# Reshaping a minibinder against a stress-response A/B barrel protein

The target was a stress-response A/B barrel domain-containing protein from Amycolatopsis jiangsuensis. Its binding site combined a helical surface with neighbouring strands, and the binder was a 72-residue minibinder.

Target sequence: MFRHVFLLTVQPSASPAEIERLITELRALPERISEIRRYEVVPDAGFQDGNAALMLIADFDSFGDYETYRDHPEHLGLIAECVKPISAGFSRLQFHLDDERPQLP

Starting binder: FPKVFIELFNEGTPEEQVRIVLIMYRSGEKKYVKLGDELYDRLEPDQQEAVRRLIGRKFSSKDLSFITDIYA

Structure prediction before any mutation:
């Protein structure tokens, strides 16, 4: 199992409506891309300035299935239309899931 | 998202146009395959040959940077 974690920081000009649309479109991707095994989109709770606007956790059977998702027109189109106009930055963290192996920094 | 890919195709370099057609076909989804056929017919013969040569290969992350380097 391959896990992909993504944090998005948005521009100050990003409206609440733009952020809500992005979350809605992201949450619809599992219906369109069969390689997605788990897909969680979590908005920031708003307790501190400077937090990312959302976190995404996505699970795939393999890195190869993640690559199919990465290059999928539903994903690429969503990024170009909904993410790129409001993005101020991002971070990615990726690892294999293993019951016995700790995930180290 | 057919509309954003048509815009990217119209503004793209010859190589980027080939990559957009490859994106459309590799999904296997009817609406994108249909768009892929339409855009393929607009390509020059050397670009069409590039599509046929490359269809069985995967993209590197650099191949798609003209669209985005953001991978959600």
């Amino acid at each position: 199992m391959f896990r992909h974690v993504f944090l998005l920081t948005v521009q100050p000009s990003a409206s609440p409506a733009e952020i809500e649309r992005l979350i809605t479109e992201l949450r619809a991707l599992p219906e369109r891309i069969s390689e997605i095994r788990r897909y969680e989109v979590v908005p920031d709770a708003g307790f501190q300035d400077g937090n990312a606007a959302l976190m995404l956790i996505a699970d795939f059977d393999s890195f190869g299935d993640y690559e199919t998702y990465r290059d999928h027109p539903e994903h690429l189109g969503l990024i170009a239309e909904c993410v790129k106009p409001i993005s101020a930055g991002f971070s990615r963290l990726q690892f294999h899931l293993d019951d016995e192996r700790p995930q180290l920094p | 998202f057919p509309k954003v890919f048509i815009e990217l195709f119209n503004e793209g370099t010859p190589e980027e146009q080939v990559r957009i057609v490859l994106i459309m076909y590799r999904s296997g989804e009817k609406k994108y395959v249909k768009l892929g056929d339409e855009l393929y017919d607009r390509l020059e013969p050397d670009q069409q040959e590039a599509v046929r040569r490359l269809i069985g290969r995967k993209f590197s992350s650099k191949d798609l940077s003209f669209i985005t380097d953001i991978y959600a």

Every structure and binding outcome here came from computation rather than experiment.

Initially, the binder's helices lay against target P73, L76 and G77, while its C-terminal tail reached target F6, F90 and R92 on the strands. Each mutant was compared with the reference, the best design up to that point. Residues below belong to the binder unless labelled as the target's.

## I70H

Predicted binding for I70H was stronger than for the starting design. In the tail, isoleucine had nestled among target F6, I79, V83, K84 and F90, whereas the more polar histidine found no lasting partner. Y71 now reached target F6, and V4 met target G77 and A80. The benefit may therefore have come from repositioning other residues. This mutant became the reference.

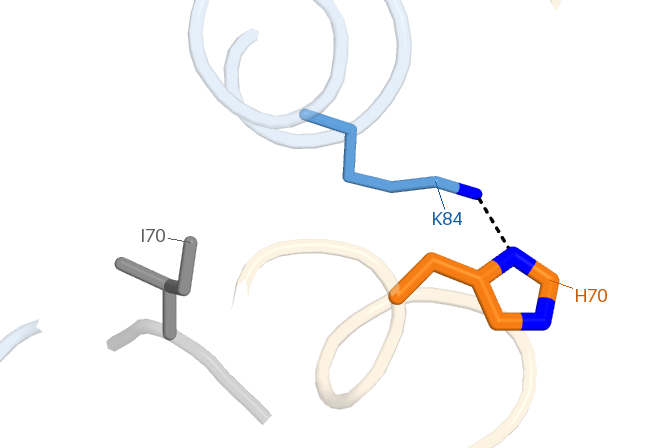
I70H near target K84, with the old binder overlaid on the new pose, the old side chain gray, the new one orange and the target blue. Each close-up shows one of several predicted models, with close polar atoms joined by dashes; the text goes by what most predictions agree on, which may be fewer bonds.

## E29Q + F66I

For E29Q + F66I, the modelled result was a large loss. Q29, in a loop, kept glutamate's hydrogen bond to target H72 and added one to the target R32 backbone. In helix 5, F66 had only grazed target K84, and isoleucine made no consistent contact. Nearby L64 and I67 both lost target L76, hinting at a disturbed helix, though neither replacement could be blamed separately.

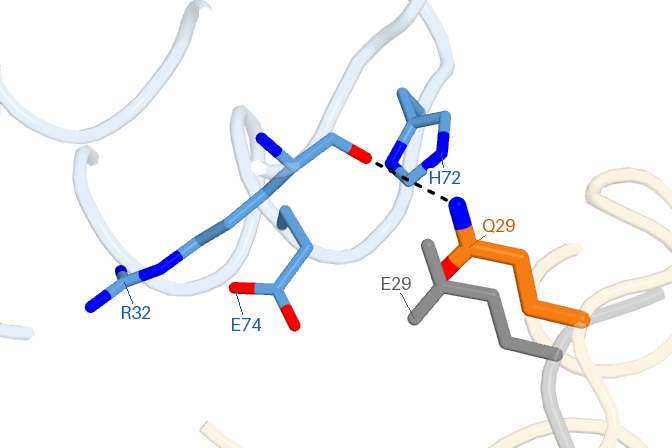
E29Q with target R32, H72 and E74.

## A72V

We would expect A72V to bind more weakly than the reference. The terminal alanine had no stable contact, while valine reached target F6, L26, I79 and V83 and formed backbone hydrogen bonds to target Y69 and H75. These added contacts did not explain the loss.

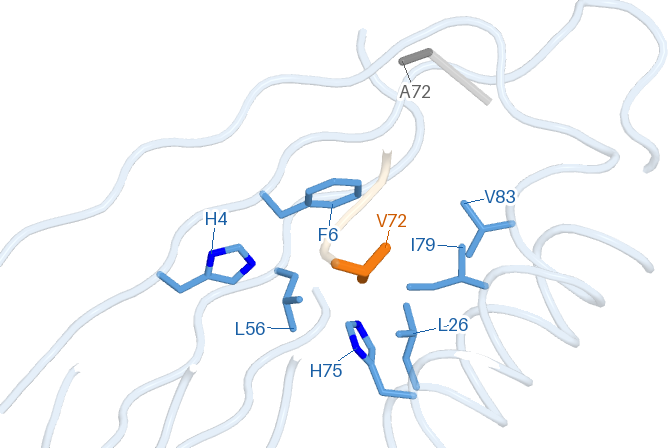
A72V, old binder overlaid on the new pose, with target residues including F6, L26, I79 and V83.

## F5W + M24F

The computed verdict on F5W + M24F was a gain. In helix 1, tryptophan retained phenylalanine's contacts with target P73, L76 and G77 and, having a ring NH, could also hydrogen-bond to the target P73 backbone. In helix 2, F24 rested against that proline, which methionine had only brushed. Aromatic faces generally suit proline rings, although this pair did not reveal each replacement's share. Both were carried forward.

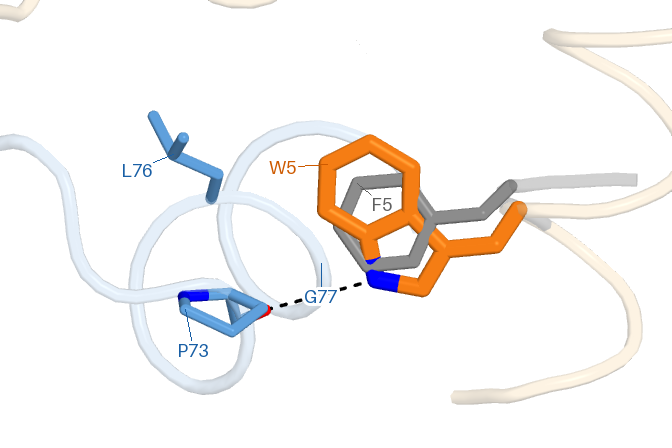
F5W with target P73, L76 and G77.

## V4M + F59R

Adding V4M + F59R greatly loosened the predicted grip. M4, in helix 1, added target G77 to valine's contacts with target A80 and E81. Loop residue F59 had leaned on target D71 and made a backbone hydrogen bond to target R70. Arginine instead formed a salt bridge with target D71 and engaged target E67 and T68. Meanwhile K58 lost its salt bridge to target E67 and I67 left target L76, so the new contacts may have come at the expense of better ones.

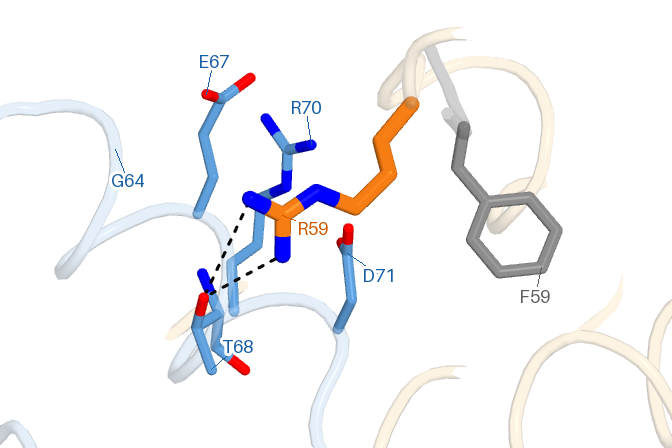
F59R with target E67, T68, R70 and D71.

## F24V

Modelled binding for F24V was weaker than for the reference. Valine scarcely reached target P73, where phenylalanine had sat, and both L64 and I67 lost target L76. The short side chain probably left the proline poorly covered.

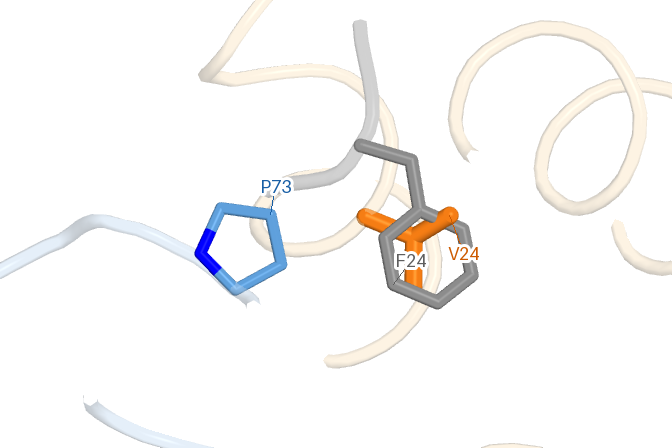
F24V beside target P73.

## F1L

For F1L, the prediction was rough parity with the reference. The N-terminal phenylalanine had touched target E25, G77, L78 and E81, while leucine settled nowhere, and W5 lost its hydrogen bond. These contacts apparently mattered little here, and F1 stayed.

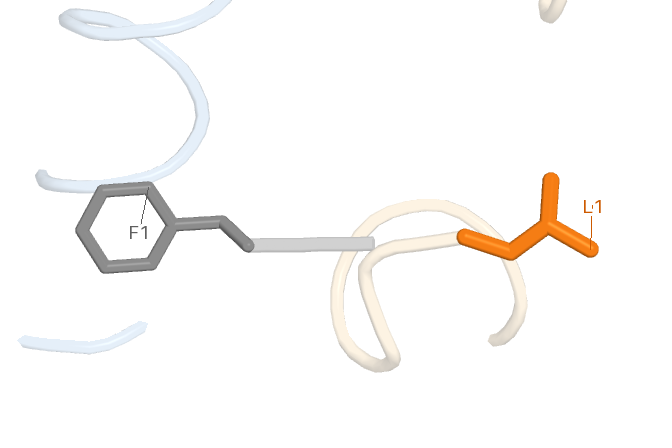
F1L, old binder overlaid on the new pose, with no target residue close enough to draw.

## F24M

We would expect F24M to bind less well than the reference. Restoring methionine reduced the contact with target P73 to a glancing one. Because W5 remained, this mutant isolated a contribution from F24. Together with the valine result, it suggested that a broad ring suited the proline better than an aliphatic chain.

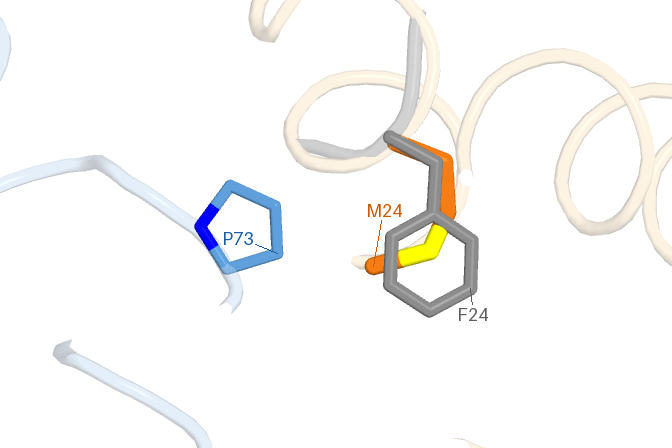
F24M beside target P73.

## E29H + K58R

The computed verdict on E29H + K58R was a loss. Histidine preserved the hydrogen bond to target H72 and also lay against it. Arginine kept lysine's charge but lost its salt bridge, only skimming target G64 and E67. That missing ion pair was a plausible cause, though it was not tested alone.

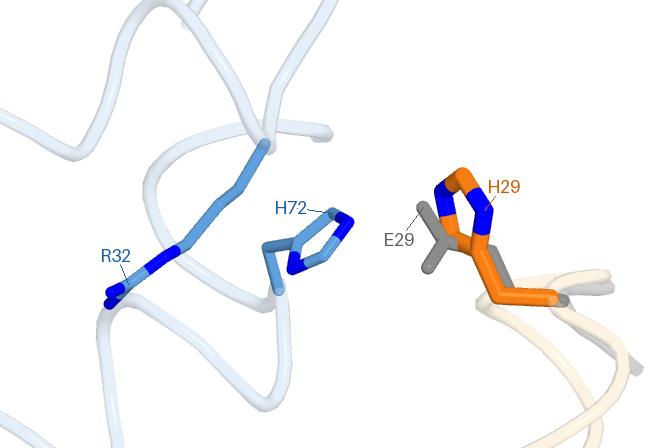
E29H with target R32 and H72.

## I23V + Y71L + A72V

Introducing I23V + Y71L + A72V improved the predicted grip. V23, in helix 2, kept isoleucine's contacts with target P73 and L76. Y71 had touched target F6, I79, S87 and F90, hydrogen-bonding to the serine. Leucine gave up that bond and target I79 but added target V83 and K84, fitting a largely nonpolar pocket.

Where alanine had hovered near target Y66 and R92, V72 lay against target R70 and H75 and made a backbone hydrogen bond to target R92. A72V alone had been unfavourable, so its effect may have depended on its neighbours. All three replacements entered the reference.

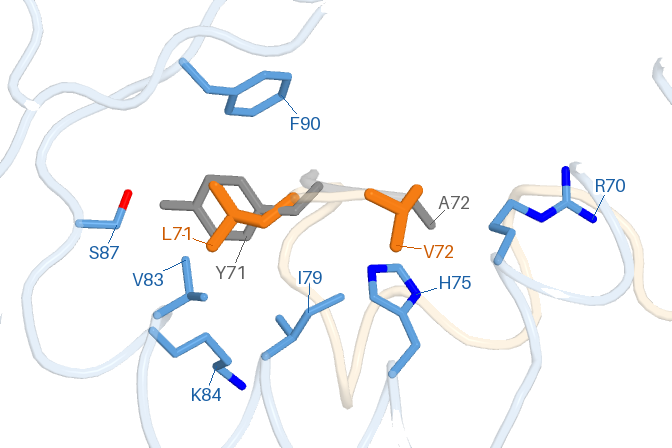
Y71L and A72V with target R70, H75, I79, V83, K84, S87 and F90.

## V4F + Y32F

Predicted binding for V4F + Y32F fell below the reference's. F4 added target G77 to valine's contacts. In helix 3, F32 still touched target P73 and E74 but lacked the hydroxyl that had hydrogen-bonded to the glutamate. Either that lost bond or the extra bulk at position 4 could have been responsible.

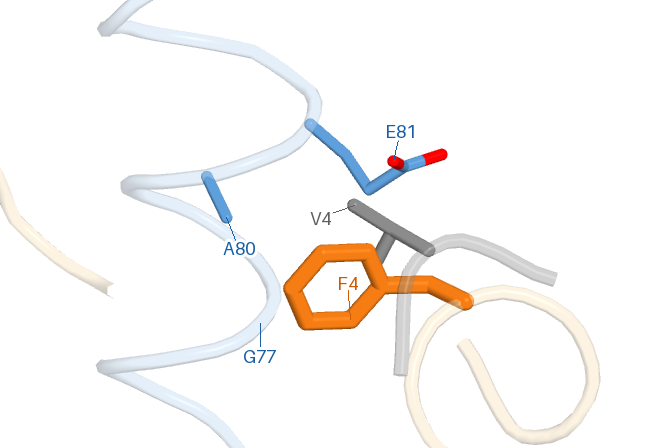
V4F with target G77, A80 and E81.

## V72D

For V72D, the modelled result was about level with the reference. Aspartate exchanged valine's contacts with target R70 and H75 for a salt bridge to target R92, a hydrogen bond to target Y66, and backbone hydrogen bonds to target H4 and Y69. These polar interactions seemed to offset the lost packing without surpassing it, and V72 stayed.

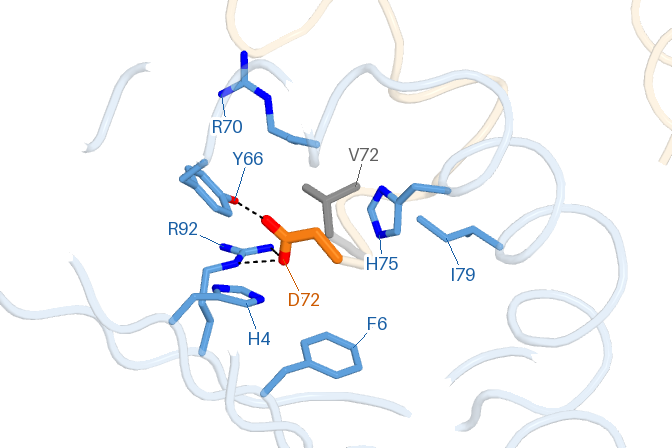
V72D with target residues including H4, Y66, R70, H75 and R92.

## Y32F + F66D

We would expect Y32F + F66D to bind far more weakly than the reference. F32 again lost the hydrogen bond to target E74. F66 by now made a backbone hydrogen bond to target K84, which aspartate did not sustain. I67 also left target L76, and H70 lost its backbone bond to target R92. Either replacement could have contributed.

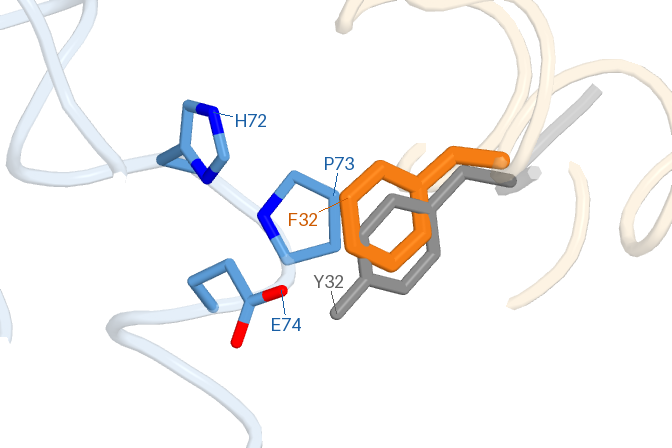
Y32F with target H72, P73 and E74.

## F66N

The computed verdict on F66N was a large loss. Asparagine retained the backbone bond to target K84, and D69 even gained a salt bridge to that lysine. However, L64 lost target L76, H70 lost target R92 and L71 lost target V83. The phenylalanine ring may have supported helix 5 and the tail from within the binder, consistent with the large losses in the mutants carrying isoleucine or aspartate here.

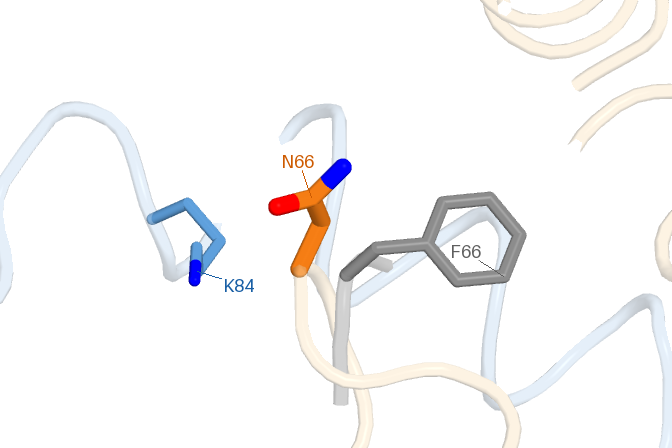
F66N beside target K84.

## L71Y

Restoring tyrosine with L71Y loosened the predicted grip. Leucine had occupied the pocket of target F6, V83, K84, S87 and F90, while tyrosine lay against target R70 and L76 instead. H70 also lost its bond to target R92. This single reversal supported leucine's part in the earlier gain, perhaps because its smaller side chain suited this tail arrangement.

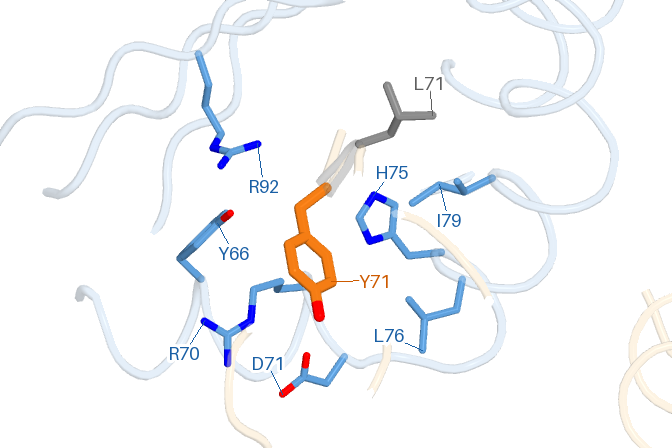
L71Y with target residues including R70, H75, L76 and R92.

## K58R + S60A + H70I

Modelled binding for K58R + S60A + H70I was far weaker than for the reference. R58 formed a salt bridge with target E67, which lysine only approached in this comparison, and loop residue 60 lost its faint contact with target R70. I70 traded histidine's backbone bond to target R92 for target F6, V83 and F90, possibly competing with L71 for that pocket. L64 lost target L76 as well. Individual effects could not be separated.

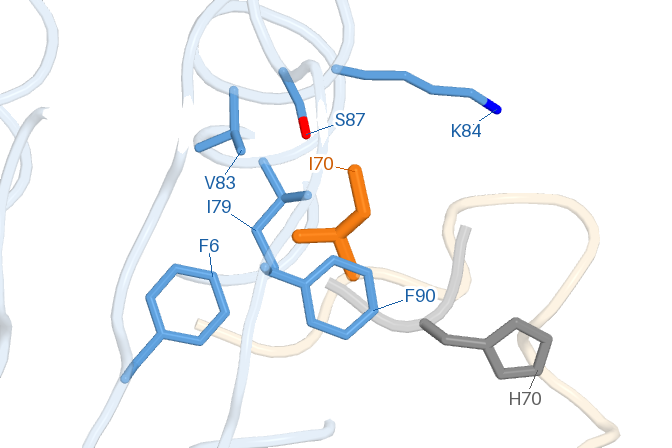
H70I with target residues including F6, V83 and F90.

## F1L + V72A

For F1L + V72A, the prediction was a loss. L1 again abandoned target G77, L78 and E81. Alanine gave up valine's contacts with target R70, H75 and R92, barely reaching target S87 and G89. Since F1L had been neutral on an earlier reference, V72A was the likelier cause.

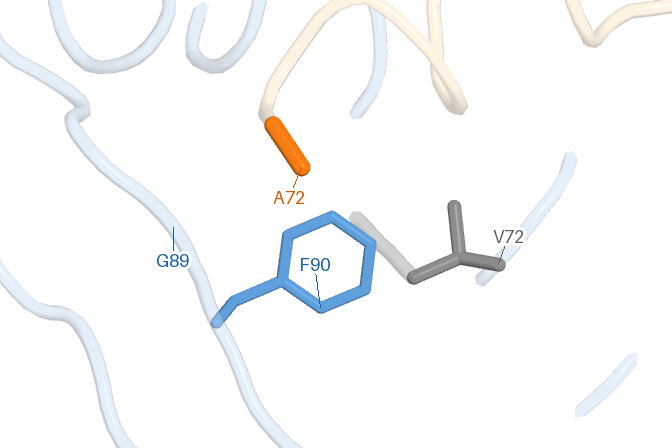
V72A, old binder overlaid on the new pose, with target G89 and F90.

## I67L

We would expect I67L to bind far more weakly than the reference. Leucine preserved both the contact with target L76 and the backbone bond to target K84. Yet L64 lost target L76, D69 lost target K84 and H70 lost target R92. Moving the side-chain branch may have shifted helix 5 and the tail, though the residue's own contacts offered no explanation.

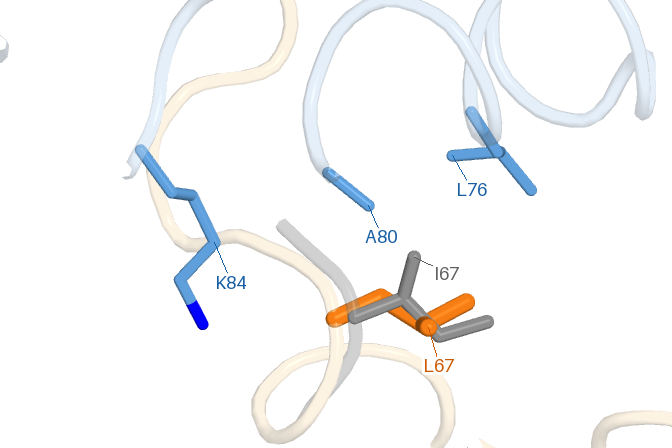
I67L with target L76, A80 and K84.

## What the target wanted from a binder

The best design carried F5W + I23V + M24F + I70H + Y71L + A72V. Its modelled interface was confident, and its predicted binding was far stronger than the starting design's.

Final binder: FPKVWIELFNEGTPEEQVRIVLVFYRSGEKKYVKLGDELYDRLEPDQQEAVRRLIGRKFSSKDLSFITDHLV

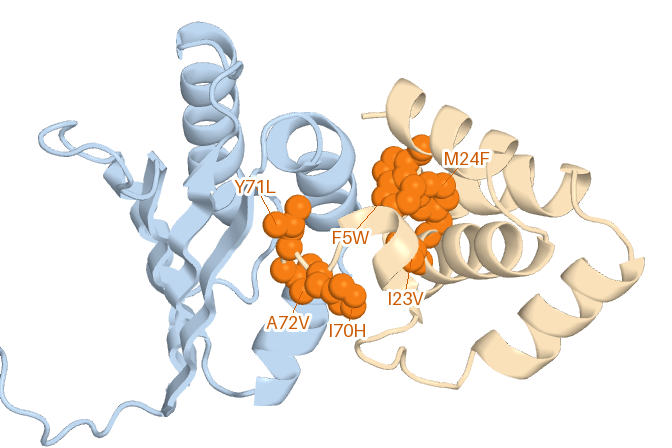
The final complex, with the target pale blue, the binder pale orange and side chains that differ from the start as orange spheres.

The predictions favoured nonpolar cover over target P73 and L76, supplied by W5, V23, F24, L64 and I67, with an aromatic ring preferred at position 24. Beside that patch, the best design kept polar partners for target H72 and E74 in E29, K31 and Y32, although none was tested alone.

In the tail, the predictions favoured histidine over isoleucine at 70 and leucine at 71 for the pocket around target F6, V83 and F90. With that leucine present, position 72 accepted valine or aspartate, both of which engaged target R92.

Above all, the predictions argued against replacing F66 or swapping I67 for leucine. Every large predicted loss also pulled L64 or I67 away from target L76, and new contacts elsewhere did not make up for it.